# Tuning a minibinder against a bacterial acyl carrier protein, swap by swap

The target, a bacterial acyl carrier protein: MNRSEIEATVKKIIVDKLGREESAITPEANFTADLGADSLDTVELIMEFEKQFNLNIPDTEAQNIQTVGDAINYIEANLK

The starting design, an 81-residue minibinder: SPAPESVRELAALVRELRREPGLTPEDIVAELRRRYPGLEEYPAAVLFYFSGEISPEEEAEAMATPGALSIAKELIRELDQ

In silico complex, binder last:
Amino acid sequence: MNRSEIEATVKKIIVDKLGREESAITPEANFTADLGADSLDTVELIMEFEKQFNLNIPDTEAQNIQTVGDAINYIEANLK
Amino acid sequence: SPAPESVRELAALVRELRREPGLTPEDIVAELRRRYPGLEEYPAAVLFYFSGEISPEEEAEAMATPGALSIAKELIRELDQ
């Protein structure tokens, strides 16, 4: 799975969960500050990323996922 | 019922109880667990995490709780799934 495919899947998950326009979902966008995610949304997003990409995201790594780009980077680095 | 039907229902109840005068956080936890005995296994910090009405300090304490995200995931799985 290449980065472009990861990004497309990540954006779809974010649109489905948060209802934001794809144009707002940039690598720099912060899930809470920019996309309006609450605490439940952020945990659910992490869980959906784990599900869709068949990953485990430990608490220590999840704390480092604040932007869309952070999520894409983590997924790209941890897919096998 | 041993548990709320969803995490959003739990969050709404926490917000409602916070509005009652005279209830401490400890009183709220006791009431949640009285209504829903299945919540006794979850730390108070996790139960409040989704209410949206916690202070920045309370939110920071929840995130500092060992295994808090893993426990929050478990709570979502139990209630929403």

The site centered on a helical stretch of the target, where Ser39 and hydrophobic Leu40, Val43 and Met47 lay among acidic residues, including Asp38, Glu44, Glu50 and, further along, Asp59. The starting binder met it mainly with helices 1, 3 and 5. Every structure and outcome here was computed, and none was tested by experiment.

A script chose the swaps, all in the binder. Each step was built on, and compared with, the best design so far.

## 1. Position 73

With p.Lys73His, computed binding went down sharply. In helix 5, Lys73 had rested against the target's Met47, formed a salt bridge with Glu50 and hydrogen-bonded to the Ile57 backbone. The variant could not be placed reliably, perhaps because histidine is shorter and mostly uncharged.

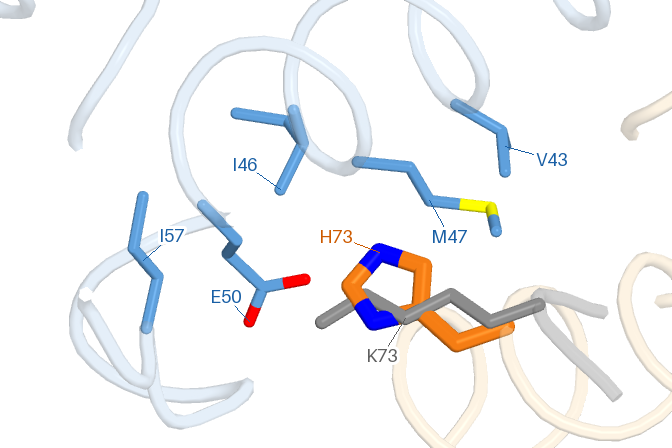
The p.Lys73His swap near the target's Met47, Glu50 and Ile57, with the old side chain gray, the new one orange and target residues blue. The close-ups each come from a single predicted structure, whose polar contacts are dashed; the text counts only contacts that most of the models share.

## 2. Positions 48 and 76

The predicted effect of p.Phe48Ile/p.Ile76Val was positive. In helix 3, Ile48 grazed the target's Ser39, where phenylalanine had made no lasting contact. In helix 5, the smaller Val76 kept the target's Met47 but gave up Leu40 and Val43. These contacts do not explain the gain. Both swaps were carried forward.

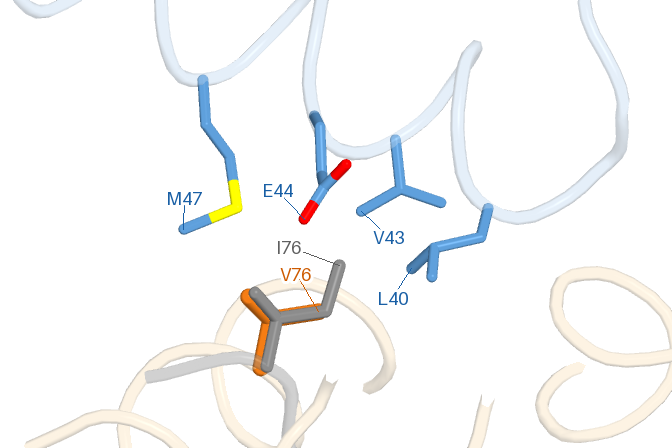
The p.Ile76Val swap beside the target's Leu40, Val43, Glu44 and Met47.

## 3. Positions 48 and 52

The pair p.Ile48Leu/p.Gly52Phe was expected to hurt badly. Leu48 lost the light touch on the target's Ser39. The loop residue Gly52 had made backbone hydrogen bonds with that serine, whereas Phe52 only brushed Asp38. A side chain here may obstruct the close approach that glycine allows.

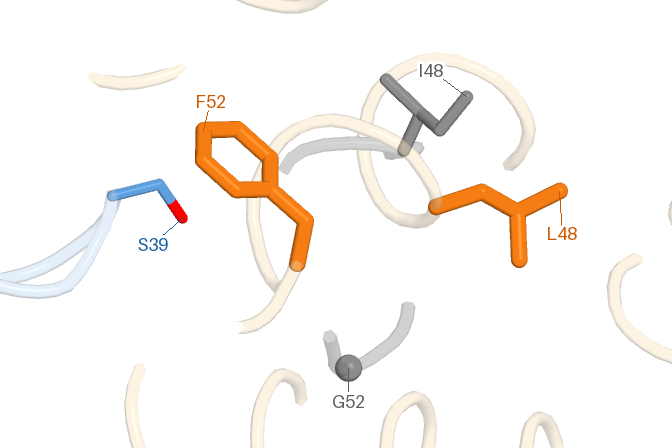
The p.Ile48Leu/p.Gly52Phe swaps near the target's Ser39, with the old binder laid onto the new pose.

## 4. Position 68

Computed binding went up with p.Ala68Trp. This helix 5 position kept its backbone hydrogen bond to the target's Asp59 and now packed against it too, plausibly through the broad indole ring. The binder's Tyr49 gained a hydrogen bond to the target's Thr42, while Ser70 lost one to Asp59. Trp68 was carried forward.

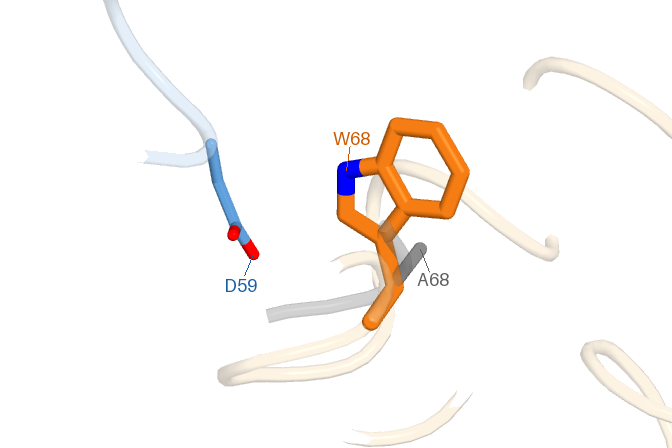
The p.Ala68Trp swap next to the target's Asp59.

## 5. Positions 50 and 69

For p.Phe50Trp/p.Leu69Val, the predicted effect was strongly negative. Trp50 spread from the target's Leu40 onto Ser39 and Val43, while the shorter Val69 exchanged Val43 for Ala62. The binder's Tyr49 lost its hold on the target's Thr42 and Val43, so the larger ring may have crowded its neighbor.

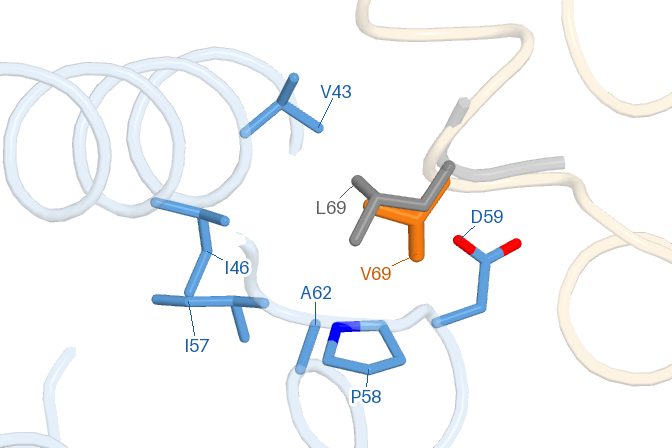
The p.Leu69Val swap near the target's Val43, Asp59 and Ala62.

## 6. Position 80

The swap p.Asp80Arg lowered computed binding. Asp80, near the binder's end, had sat close to the target's like-charged Glu44, so reversing the charge might seem attractive. Yet arginine found no stable partner, and the binder's Lys73 stopped packing against the target's Glu50. The contacts offer little further explanation.

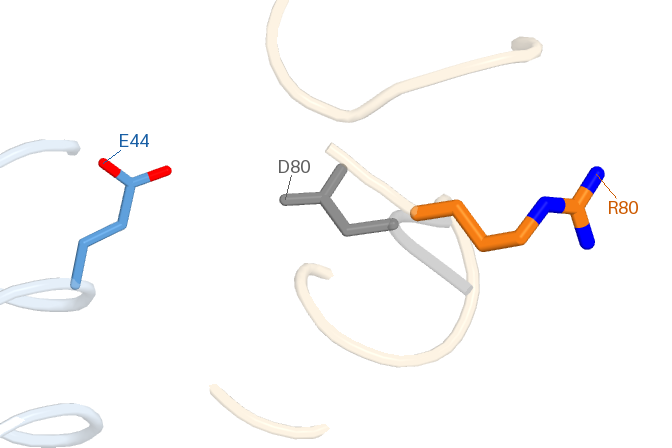
The p.Asp80Arg swap beside the target's Glu44.

## 7. Positions 7, 8 and 52

Together, p.Val7Leu/p.Arg8Gln/p.Gly52Asn sent computed binding far down. In helix 1, Leu7 still lay against the target's Leu40, but neutral Gln8 could not replace arginine's salt bridges to Asp41 and Glu44. Asn52 also lost glycine's hydrogen bonds to the target's Ser39. Either loss could have contributed.

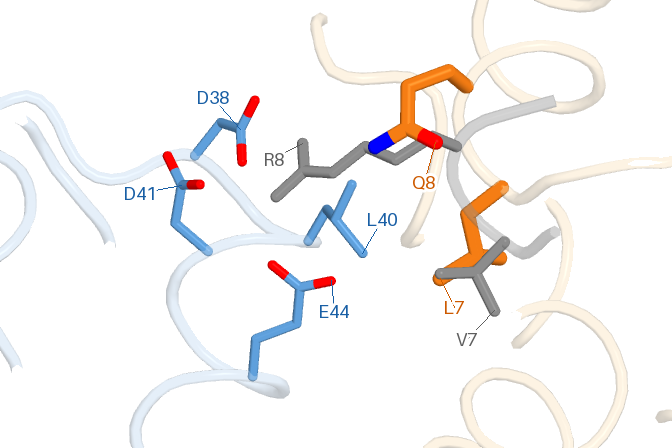
The p.Val7Leu/p.Arg8Gln swaps near the target's Asp38, Leu40, Asp41 and Glu44.

## 8. Positions 8 and 76

The predicted effect of p.Arg8Trp/p.Val76Ile was negative. Trp8 made no persistent contact, giving up the target's Leu40 and both salt bridges. Ile76 reached the target's Val43 as well as Met47, but the extra hydrophobic contact was not enough to rescue the pair.

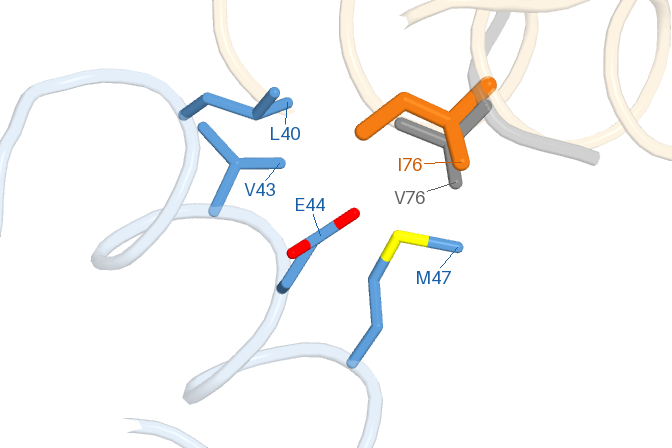
The p.Val76Ile swap beside the target's Leu40, Val43, Glu44 and Met47.

## 9. Positions 49, 54 and 69

Computed binding dropped steeply with p.Tyr49His/p.Ile54His/p.Leu69Arg. His49 held the target's Ser39 but lost Thr42 and Val43, and His54 left Ser39. Arg69 formed a salt bridge with the target's Asp59 while abandoning Val43. The new charge pair apparently could not offset the lost packing.

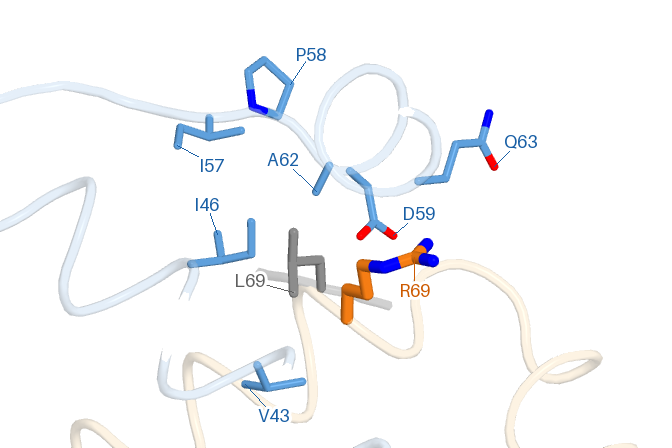
The p.Leu69Arg swap near the target's Val43, Asp59, Ala62 and Gln63.

## 10. Positions 7, 50 and 72

The trio p.Val7Pro/p.Phe50Ser/p.Ala72Arg was expected to hurt greatly, and no dependable binding arrangement emerged. Val7 and Phe50 had covered the target's Leu40, and Ala72 had sat against Val43. Proline can disrupt a helix, serine offers little nonpolar surface and arginine is bulky and charged, so any could be responsible.

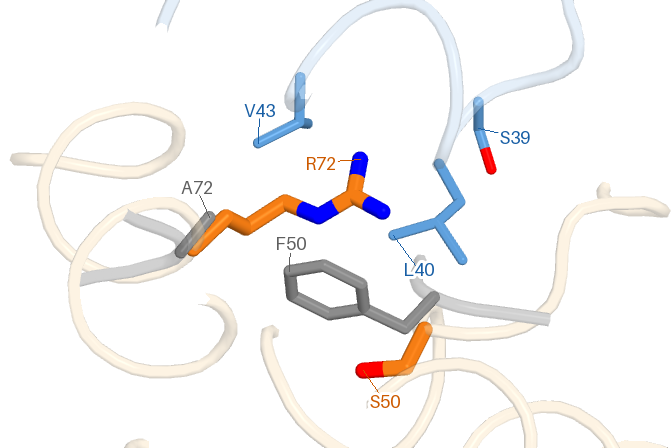
The p.Phe50Ser/p.Ala72Arg swaps near the target's Ser39, Leu40 and Val43.

## 11. Positions 49, 73 and 77

Though chemically mild, p.Tyr49Phe/p.Lys73Arg/p.Arg77Gln had a large negative predicted effect. Arg73 preserved most of lysine's interactions. However, Phe49, lacking the hydroxyl, lost the target's Thr42 along with Val43, and Gln77 only skimmed Met47. The binder's Trp68 and Leu69 also lost their backbone hydrogen bonds to the target's Asp59.

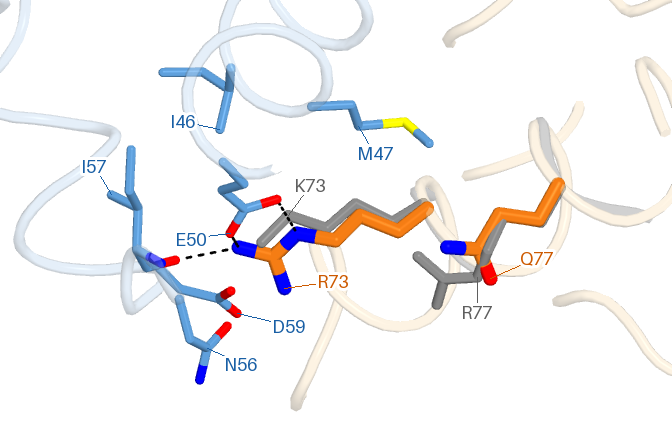
The p.Lys73Arg/p.Arg77Gln swaps near the target's Met47, Glu50 and Ile57.

## 12. Positions 8, 52 and 76

With p.Arg8Tyr/p.Gly52Ser/p.Val76Glu, computed binding fell a long way, and the binder's placement became uncertain. The swaps removed a salt-bridging arginine, added a side chain where glycine had bonded to the target's Ser39, and put an acid where valine had met hydrophobic Met47. Their individual costs cannot be separated.

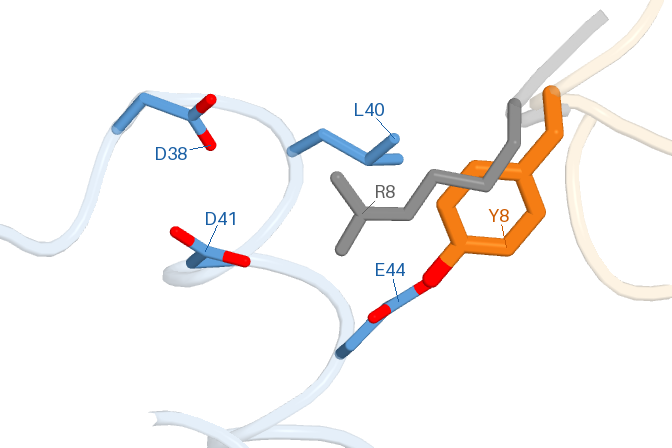
The p.Arg8Tyr swap near the target's Asp38, Leu40, Asp41 and Glu44.

## 13. Positions 49, 68 and 70

The combination p.Tyr49Asp/p.Trp68Met/p.Ser70Asp was expected to hurt severely. Asp49 kept only a backbone hydrogen bond to the target's Ser39. Met68 scarcely reached the target's Asp59, and Asp70 put a like charge beside it. Extra acids probably sit poorly against this already acidic surface.

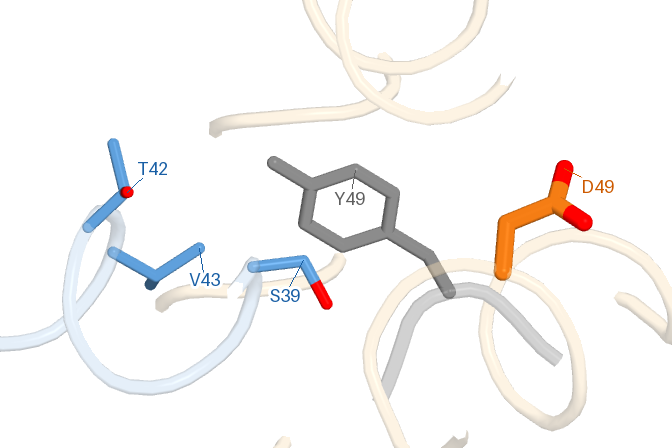
The p.Tyr49Asp swap beside the target's Ser39, Thr42 and Val43.

## 14. Position 71

Computed binding went down with p.Ile71Val. Neither residue at this helix 5 position made lasting contact with the target, so the interface gives no explanation. The missing methyl group may have mattered to the binder's own packing.

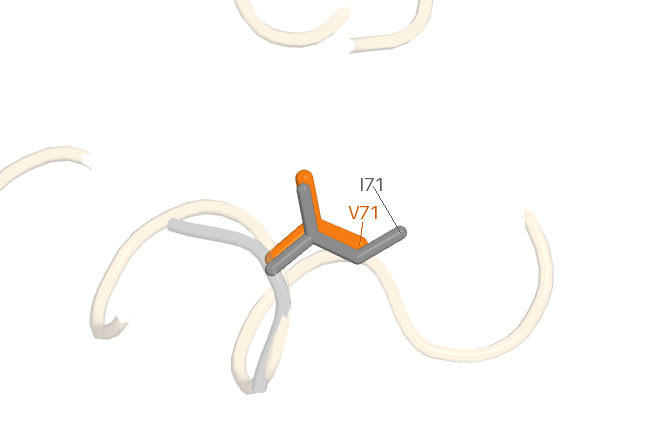
The p.Ile71Val swap, with no target residue close enough to draw.

## 15. Positions 8 and 52

For p.Arg8Gln/p.Gly52Ala, the predicted effect was negative. Gln8 stayed against the target's Leu40 and hydrogen-bonded to Glu44, but the salt bridges were gone. Ala52, only a methyl group larger than glycine, lost the bonds to the target's Ser39, and the binder's Ile54 slipped off that serine too.

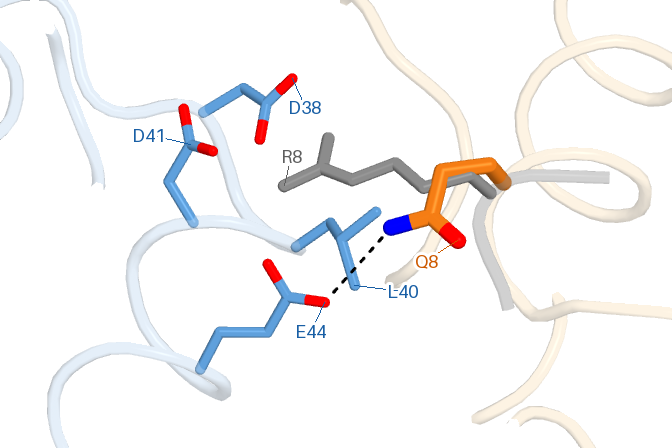
The p.Arg8Gln swap near the target's Asp38, Leu40, Asp41 and Glu44.

## 16. Position 52

On its own, p.Gly52Ile drove computed binding sharply down. Ile52 lost the target's Ser39 and the binder shifted. Its Tyr49 lost a backbone hydrogen bond to that serine, and its Arg8 left the target's Leu40 and Glu44. Like every earlier swap here, this suggests that the loop needs glycine's small size or flexibility.

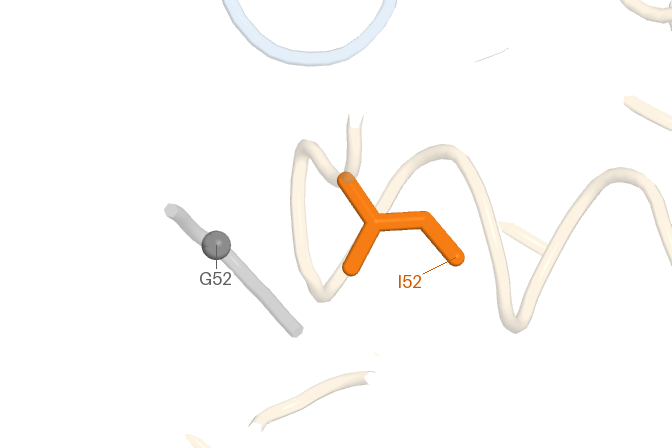
The p.Gly52Ile swap, with the old binder laid onto the new pose and no target residue close enough to draw.

## 17. Position 69

The swap p.Leu69Ser was expected to hurt. Serine kept the packing and backbone hydrogen bond at the target's Asp59 but no longer reached Val43. Valine and arginine had lost that same contact, which suggests that leucine's nonpolar reach matters here.

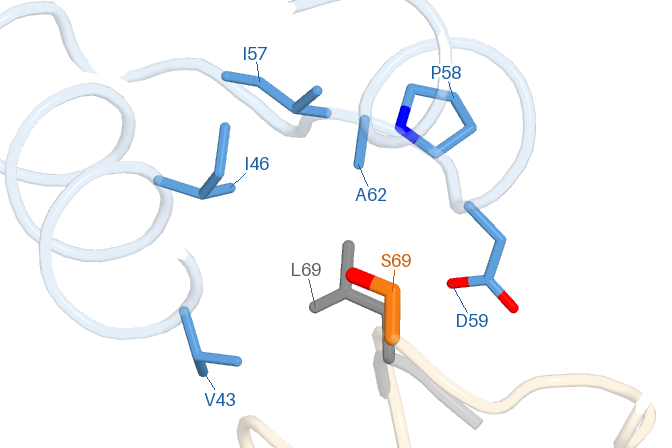
The p.Leu69Ser swap near the target's Val43, Asp59 and Ala62.

## 18. Positions 9, 51 and 68

Computed binding went up sharply with p.Glu9Asp/p.Ser51Gly/p.Trp68Ala. The swapped residues did little directly: Asp9, like glutamate, stayed clear of the target, Gly51 brushed the target's Asp38, Ser39 and Leu40, and Ala68 only grazed Asp59.

Instead, the binder shifted. Its Ile48 now packed against the target's Ser39 and made backbone hydrogen bonds to Ser39 and Leu40, while its Val7 and Arg8 left Leu40. A second loop glycine may have allowed this fit, though no swap was isolated. All three were carried forward.

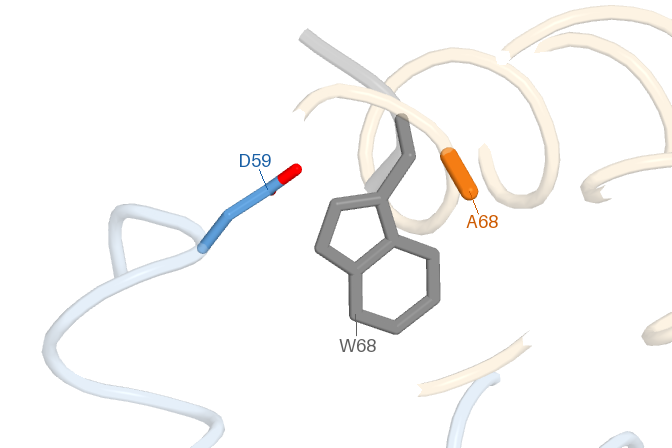
The p.Trp68Ala swap next to the target's Asp59.

## 19. Positions 48 and 51

Restoring two starting residues with p.Ile48Phe/p.Gly51Ser had a strongly negative predicted effect. Neither held a contact, and the binder's Val7 and Arg8 returned to the target's Leu40. Asp9 and Ala68 were still present, so the previous gain seems to need Ile48, Gly51 or both.

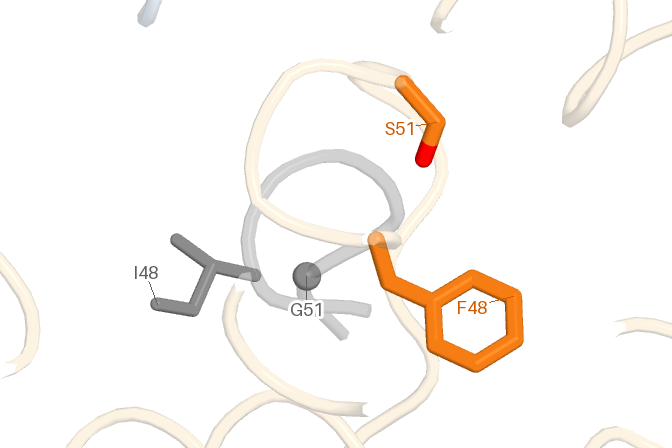
The p.Ile48Phe/p.Gly51Ser swaps, with the old binder laid onto the new pose and no target residue close enough to draw.

## What this target wants

The best design overall came from step 18 and carried p.Glu9Asp/p.Phe48Ile/p.Ser51Gly/p.Ile76Val. Its computed binding was far above that of the starting design, and its interface was predicted with confidence.

The final sequence: SPAPESVRDLAALVRELRREPGLTPEDIVAELRRRYPGLEEYPAAVLIYFGGEISPEEEAEAMATPGALSIAKELVRELDQ

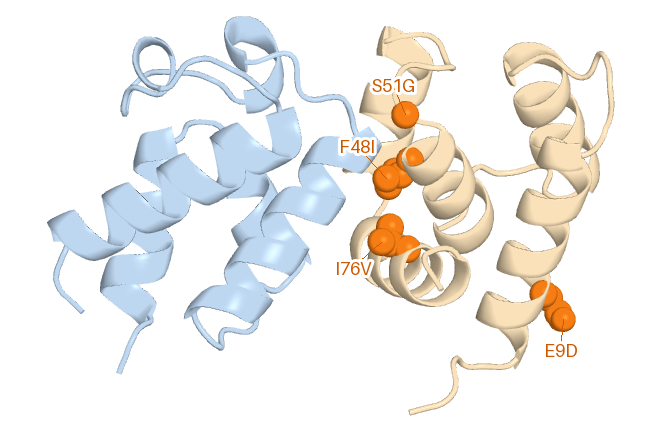
The whole final complex, with the target pale blue, the binder pale orange and side chains that differ from the start as orange spheres.

The predictions favor a close backbone fit around the target's Asp38, Ser39 and Leu40, with Ile48 and glycines at 51 and 52 in the binder. Its Tyr49 covered the target's Leu40, while its Glu59 and Met63, in helix 4, also met Ser39.

Along helix 5, they favor nonpolar Leu69 and small Ala72 against the target's Val43, with Val76 and the long side chain of Arg77 against Met47. The binder's Ser70 supplied hydrogen bonds to the target's Asp59. Position 73 appears to need a long, positive side chain such as lysine, reaching the target's Glu50 and Ile57 backbone.

The predictions disfavor a side chain at binder position 52, histidine at 73, and shorter or polar residues at 69. Designs that replaced Tyr49 or added acids at the interface also fared badly, though always with other swaps present. Positive charge was no general remedy on this acidic target, and the largest predicted gain came with smaller side chains and a new backbone fit.